# Side-chain preferences of a minibinder against a bacterial HIRAN domain-containing protein

Target sequence: MDSRRLRRVLSAVALVGCIAAADAAPRLRVMVQRAPLAGFTHHDAPELWPQLRTGDRLALQREPENPHDARAIAVIWQGRKLGYLPRAENDAVSVAMDAGTTVEARIAERIEHADPRRRIVVEVFVVP

Starting 72-residue minibinder: MEEFLRRVFRRMDVRERPDGILVLRSDPHGIIMTINERDGEVIVEVLRPISIEESVEIGQILFKLYLEEQAA

The site on this HIRAN domain-containing protein centred on a strand, where target Arg27, Arg29 and Met31 formed backbone hydrogen bonds with binder strand 4. Binder helix 2 covered a hydrophobic surface that included target Val30, Val32 and Val126, while the target's N-terminal helix presented Leu6, Val9 and Leu10. All structures and binding effects described here came from computation, with no experimental measurement.

Each candidate was a single edit to the incumbent, meaning the best design up to that point.

## The binder helices and the target surfaces facing them

Q70K was predicted to bind more tightly than the starting design. Near the end of binder helix 2, Gln70 had only grazed target Ala14, whereas lysine rested against it. The binder also shifted: its Leu22 met target Leu10 and Val13, and its Gly40 formed a backbone hydrogen bond with target Arg27, although strand 4 lost some packing. The benefit may have come partly from this rearrangement. Q70K was carried forward.

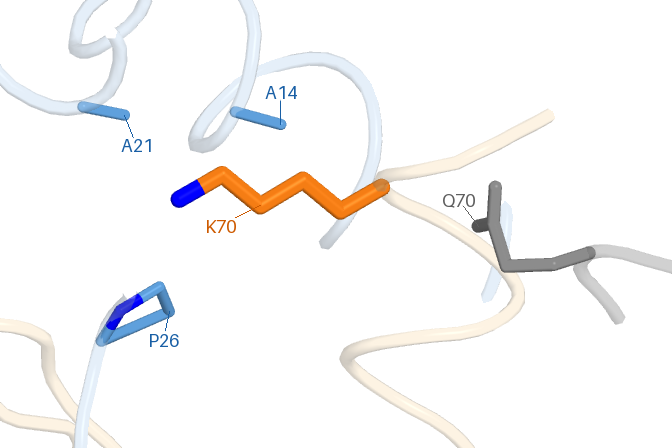
Q70K near target Ala14, Ala21 and Pro26, with the old binder laid onto the new pose (old side chain gray, new one orange, target residues blue). The close-ups each come from a single predicted structure, whose polar contacts are dashed; the text follows the consensus of the predictions, so the two can differ.

L62F, also in helix 2, gave a predicted loss and was dropped. Leucine had brushed target Leu6, and phenylalanine made similarly marginal contact with target Val9 and Leu28. The pose moved, and binder Leu22 left target Leu10 and Val13. Contacts gained elsewhere apparently did not compensate.

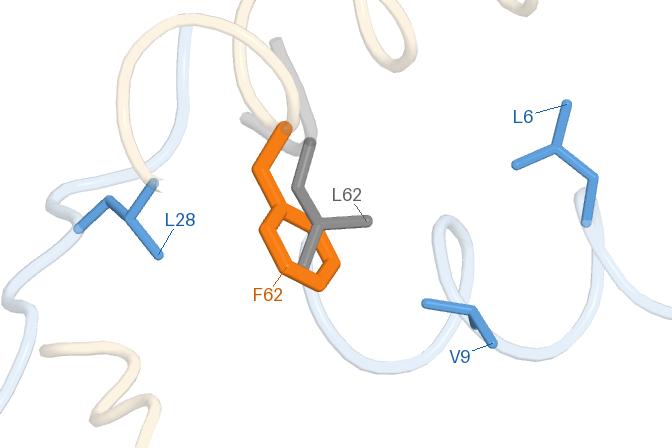
L62F with target Leu6, Val9 and Leu28.

With R11G, in binder helix 1, predicted affinity decreased, so arginine stayed. Its backbone had hydrogen-bonded to that of target Met1, while glycine kept no stable contact. The binder shifted, losing its Leu22 packing on target Leu10 and Val13 and its Gly40 hydrogen bond. Glycine's flexibility may have loosened the helix.

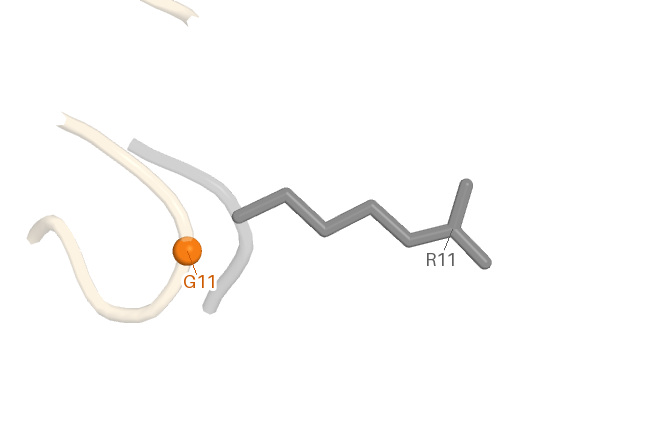
R11G with the old binder laid onto the new pose and no target residue near enough to draw.

G59L produced a large predicted loss and was rejected. Gly59, in binder helix 2, lay just within reach of target Leu28 and Val30. With leucine there, the complex could not be modelled reliably, plausibly because the helix sat too close to the target strand to admit a bulky side chain.

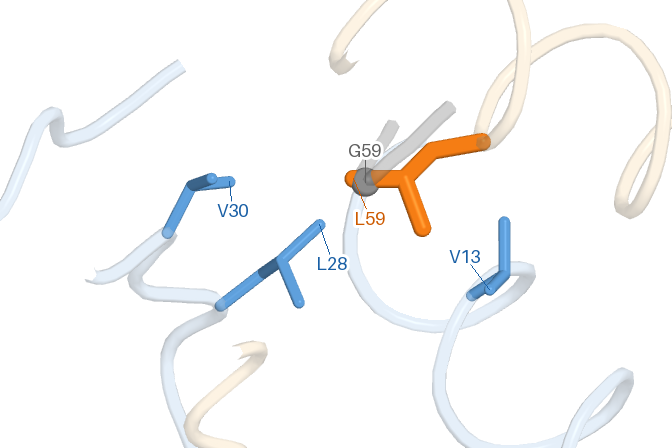
G59L with target Val13, Leu28 and Val30.

The V56W candidate was predicted to bind more weakly and was set aside. Valine, a turn earlier in the same helix, had nestled against target Val126 and Pro128, and tryptophan kept only Val126. The pose changed and the hydrogen bond from binder Gly40 disappeared, suggesting that the large ring was accommodated by displacing the binder.

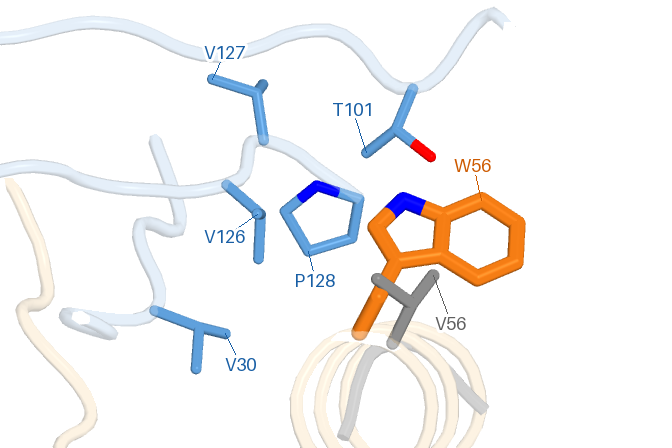
V56W with target Val30, Val126 and Pro128.

R11K left predicted affinity essentially unchanged, and the incumbent stood. Lysine preserved the backbone hydrogen bond to target Met1. Taken with the glycine result, this suggested that binder position 11 mainly needed a helix-friendly residue to hold its backbone in place.

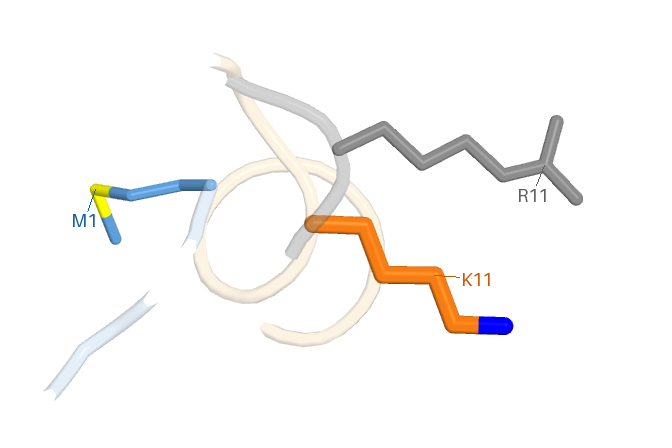
R11K beside target Met1.

## The target's central strand and its surroundings

S55W sharply decreased predicted affinity and was discarded. Ser55, in binder helix 2, had made only glancing contact with target Val30. The tryptophan candidate had no trustworthy bound structure, so crowding by the rigid ring was only a possible explanation.

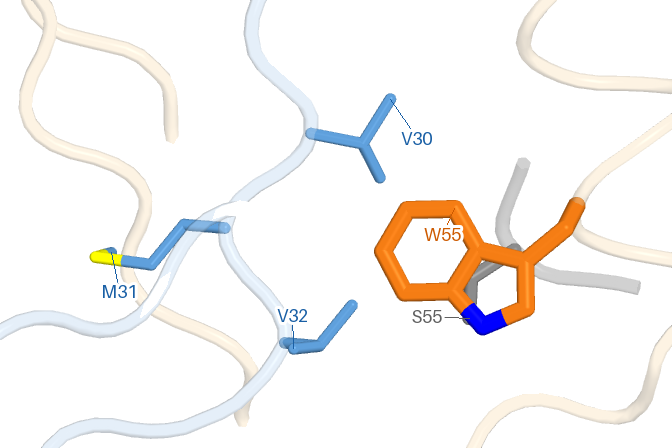
S55W laid onto the earlier design's pose, with target Val30, Met31 and Val32.

S55K was predicted to bind much more tightly. Where serine had skimmed target Val30, lysine lay against target Val32, probably using the hydrocarbon stretch of its long, flexible side chain. No new salt bridge appeared, and one between binder Arg38 and target Glu123 was actually lost. The incumbent became S55K/Q70K.

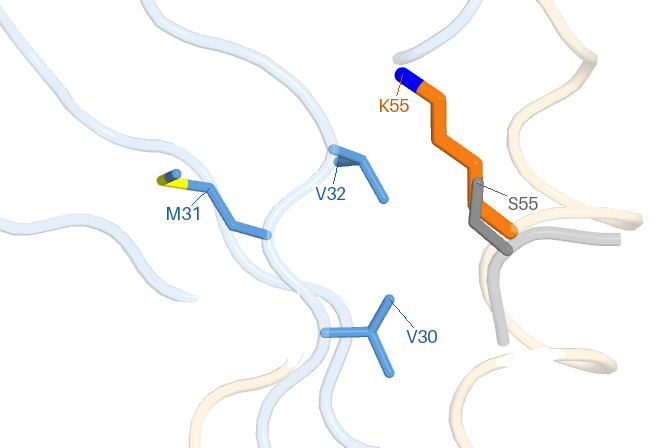
S55K with target Val30, Met31 and Val32.

E45Q, in binder strand 4, made no appreciable difference to predicted binding and was not kept. Glutamate and glutamine both leaned on target Met31, which binder Ile43 now also reached. The two side chains have similar shapes, so the charge seemed unimportant here.

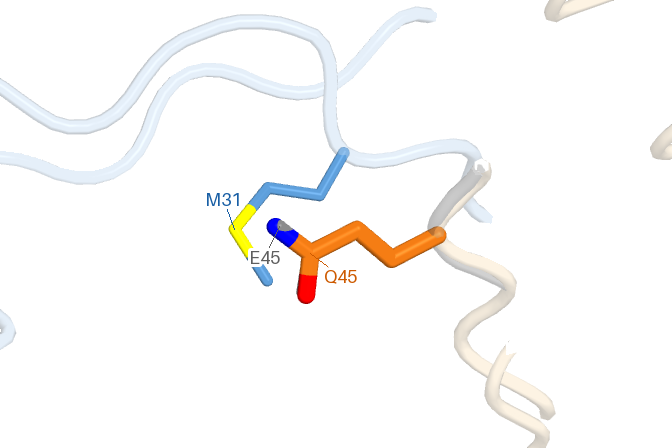
E45Q beside target Met31.

For V42E, the result was a large predicted loss, and valine remained. Binder Val42 had sat against target Pro26 while its backbone paired with target Arg27 and Arg29. With glutamate, no dependable binding arrangement emerged. Despite the nearby arginines, placing a charge in this nonpolar contact probably carried a heavy desolvation cost.

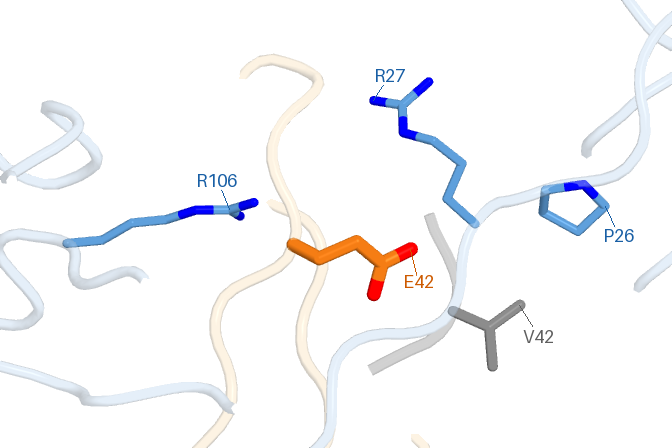
V42E laid onto the earlier design's pose, with target Pro26, Arg27 and Arg106.

G59A was predicted to bind about as tightly as the incumbent, which kept its glycine. Alanine made fuller contact with target Val30, as did binder Val56, but binder Gln60 lost target Leu28. There appeared to be room for a methyl group at this position, though not for leucine.

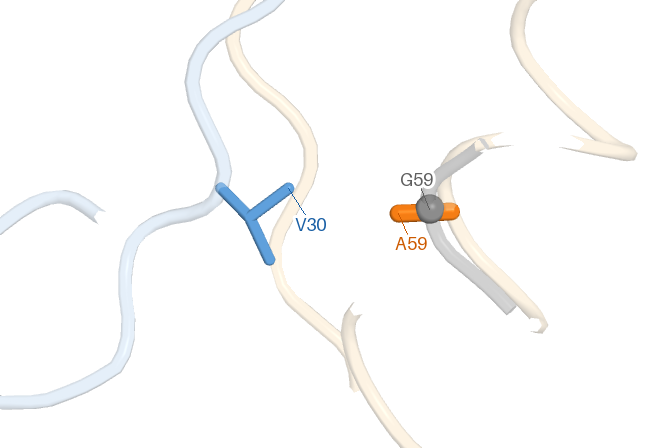
G59A beside target Val30.

Predicted affinity decreased with K70M, so lysine was retained. In this incumbent, binder Lys70 had no persistent target contact. Methionine reached target Leu10, but binder Leu67 came away from target Pro26. Since lysine outperformed both glutamine and methionine, its charge may have helped, although no salt bridge supported that reading.

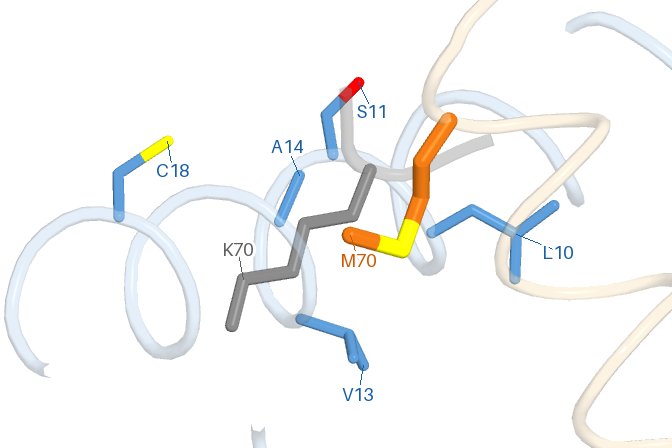
K70M with target Leu10, Val13 and Ala14.

V42L was neutral for predicted binding and was not adopted. Leucine maintained the contact with target Pro26 and the backbone bonds to target Arg27 and Arg29, while a shift in pose rearranged some surrounding packing. Set against the glutamate result, this implied that nonpolar character mattered more than exact shape.

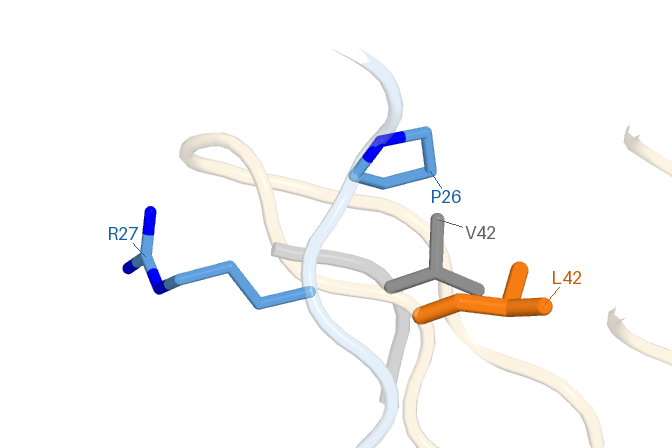
V42L with target Pro26 and Arg27.

K55V was predicted to bind far more weakly, leaving the incumbent in place. Lysine's packing against target Val32 gave way to faint contacts with target Val30, Met31 and Val32, and binder Gln60 and Phe63 also lost some packing. Hydrophobicity alone was evidently insufficient. Serine and valine were probably too short for this position, and tryptophan too bulky.

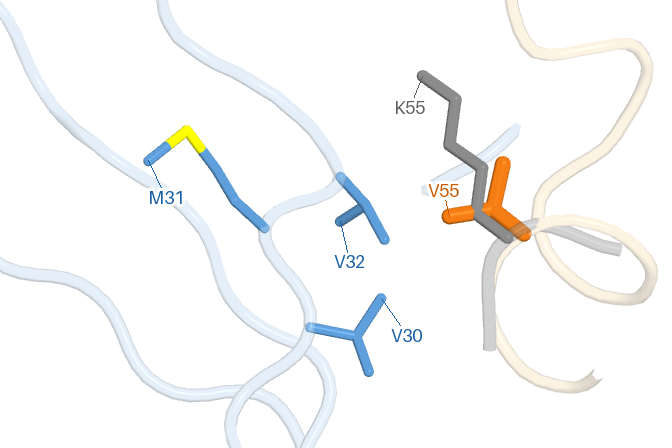
K55V with target Val30, Met31 and Val32.

## The binder loop before strand 4

D39T brought a predicted gain and joined the incumbent. Binder Asp39 had lacked a consistent partner, and threonine only lightly touched target Ala24, Ala25 and Arg27. Elsewhere, binder Val14 gained a backbone hydrogen bond to target Arg5, and binder Leu24 and Ile43 met target Leu6 and Met31, respectively, while binder Val42 lost target Pro26. The effect may therefore have been indirect, arising from how the loop seated the binder.

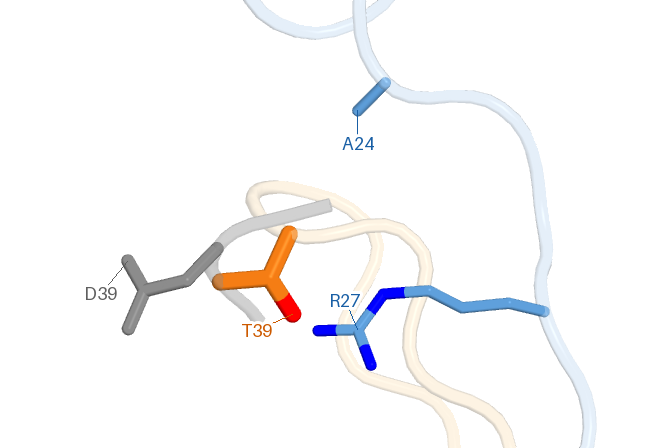
D39T with target Ala24 and Arg27.

With E37D, predicted affinity held roughly level, and glutamate stayed. Binder Glu37 had contacted target Leu10 and Val13, while the shorter aspartate reached only Val13. Binder Leu22 picked up target Leu10, and binder Arg10 lost a backbone hydrogen bond to target Asp2. These changes may have cancelled out.

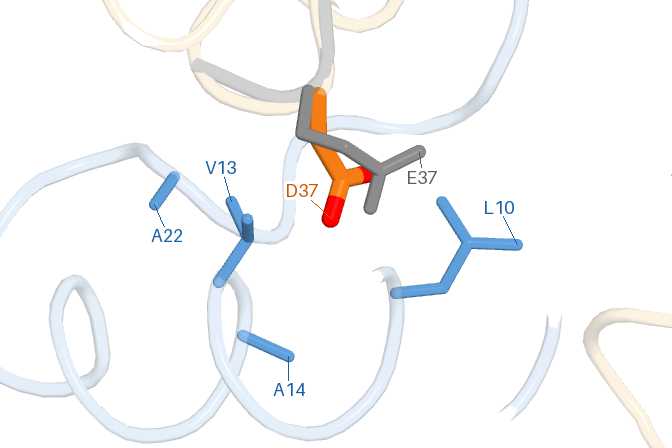
E37D with target Leu10, Val13, Ala14 and Ala22.

## The whole interface

The best design was D39T/S55K/Q70K, which was predicted to bind much more tightly than the start and had a confidently modelled interface.

Its sequence: MEEFLRRVFRRMDVRERPDGILVLRSDPHGIIMTINERTGEVIVEVLRPISIEEKVEIGQILFKLYLEEKAA

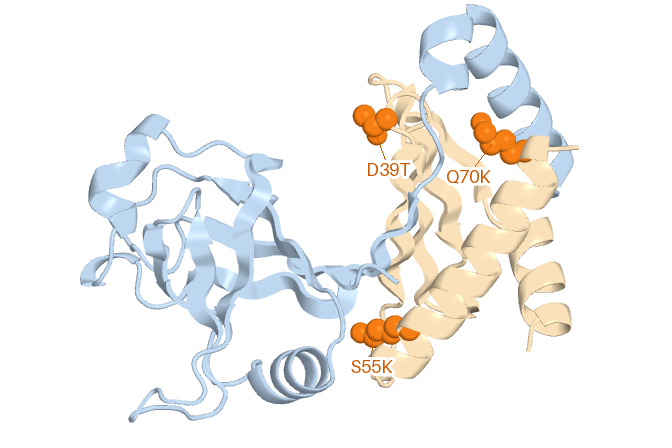
The final complex, with the target pale blue, the binder pale orange and the side chains changed by D39T/S55K/Q70K as orange spheres.

The predictions favored an interface built on strand pairing, with binder Gly40, Val42 and Val44 bonded to the backbone of target Arg27, Arg29 and Met31. Binder Glu41 added salt bridges to target Arg27, Arg29 and Arg106. Alongside, binder Ile52, Val56, Phe63 and Tyr66 covered hydrophobic surface. The target's N-terminal helix was met by nonpolar binder Phe9, Leu22 and Leu24, and by a salt bridge from binder Glu69 to target Arg7.

Among the binder positions varied, the predictions favored a long, flexible lysine at 55, lysine at 70 and threonine at 39. They also preferred valine or leucine at 42, compact valine at 56, glycine or alanine at 59, and arginine or lysine at 11, while tolerating conservative edits at 37 and 45. They argued against tryptophan at 55 or 56, short side chains at 55, leucine at 59, phenylalanine at 62, methionine at 70, glycine at 11 and a negative charge at 42.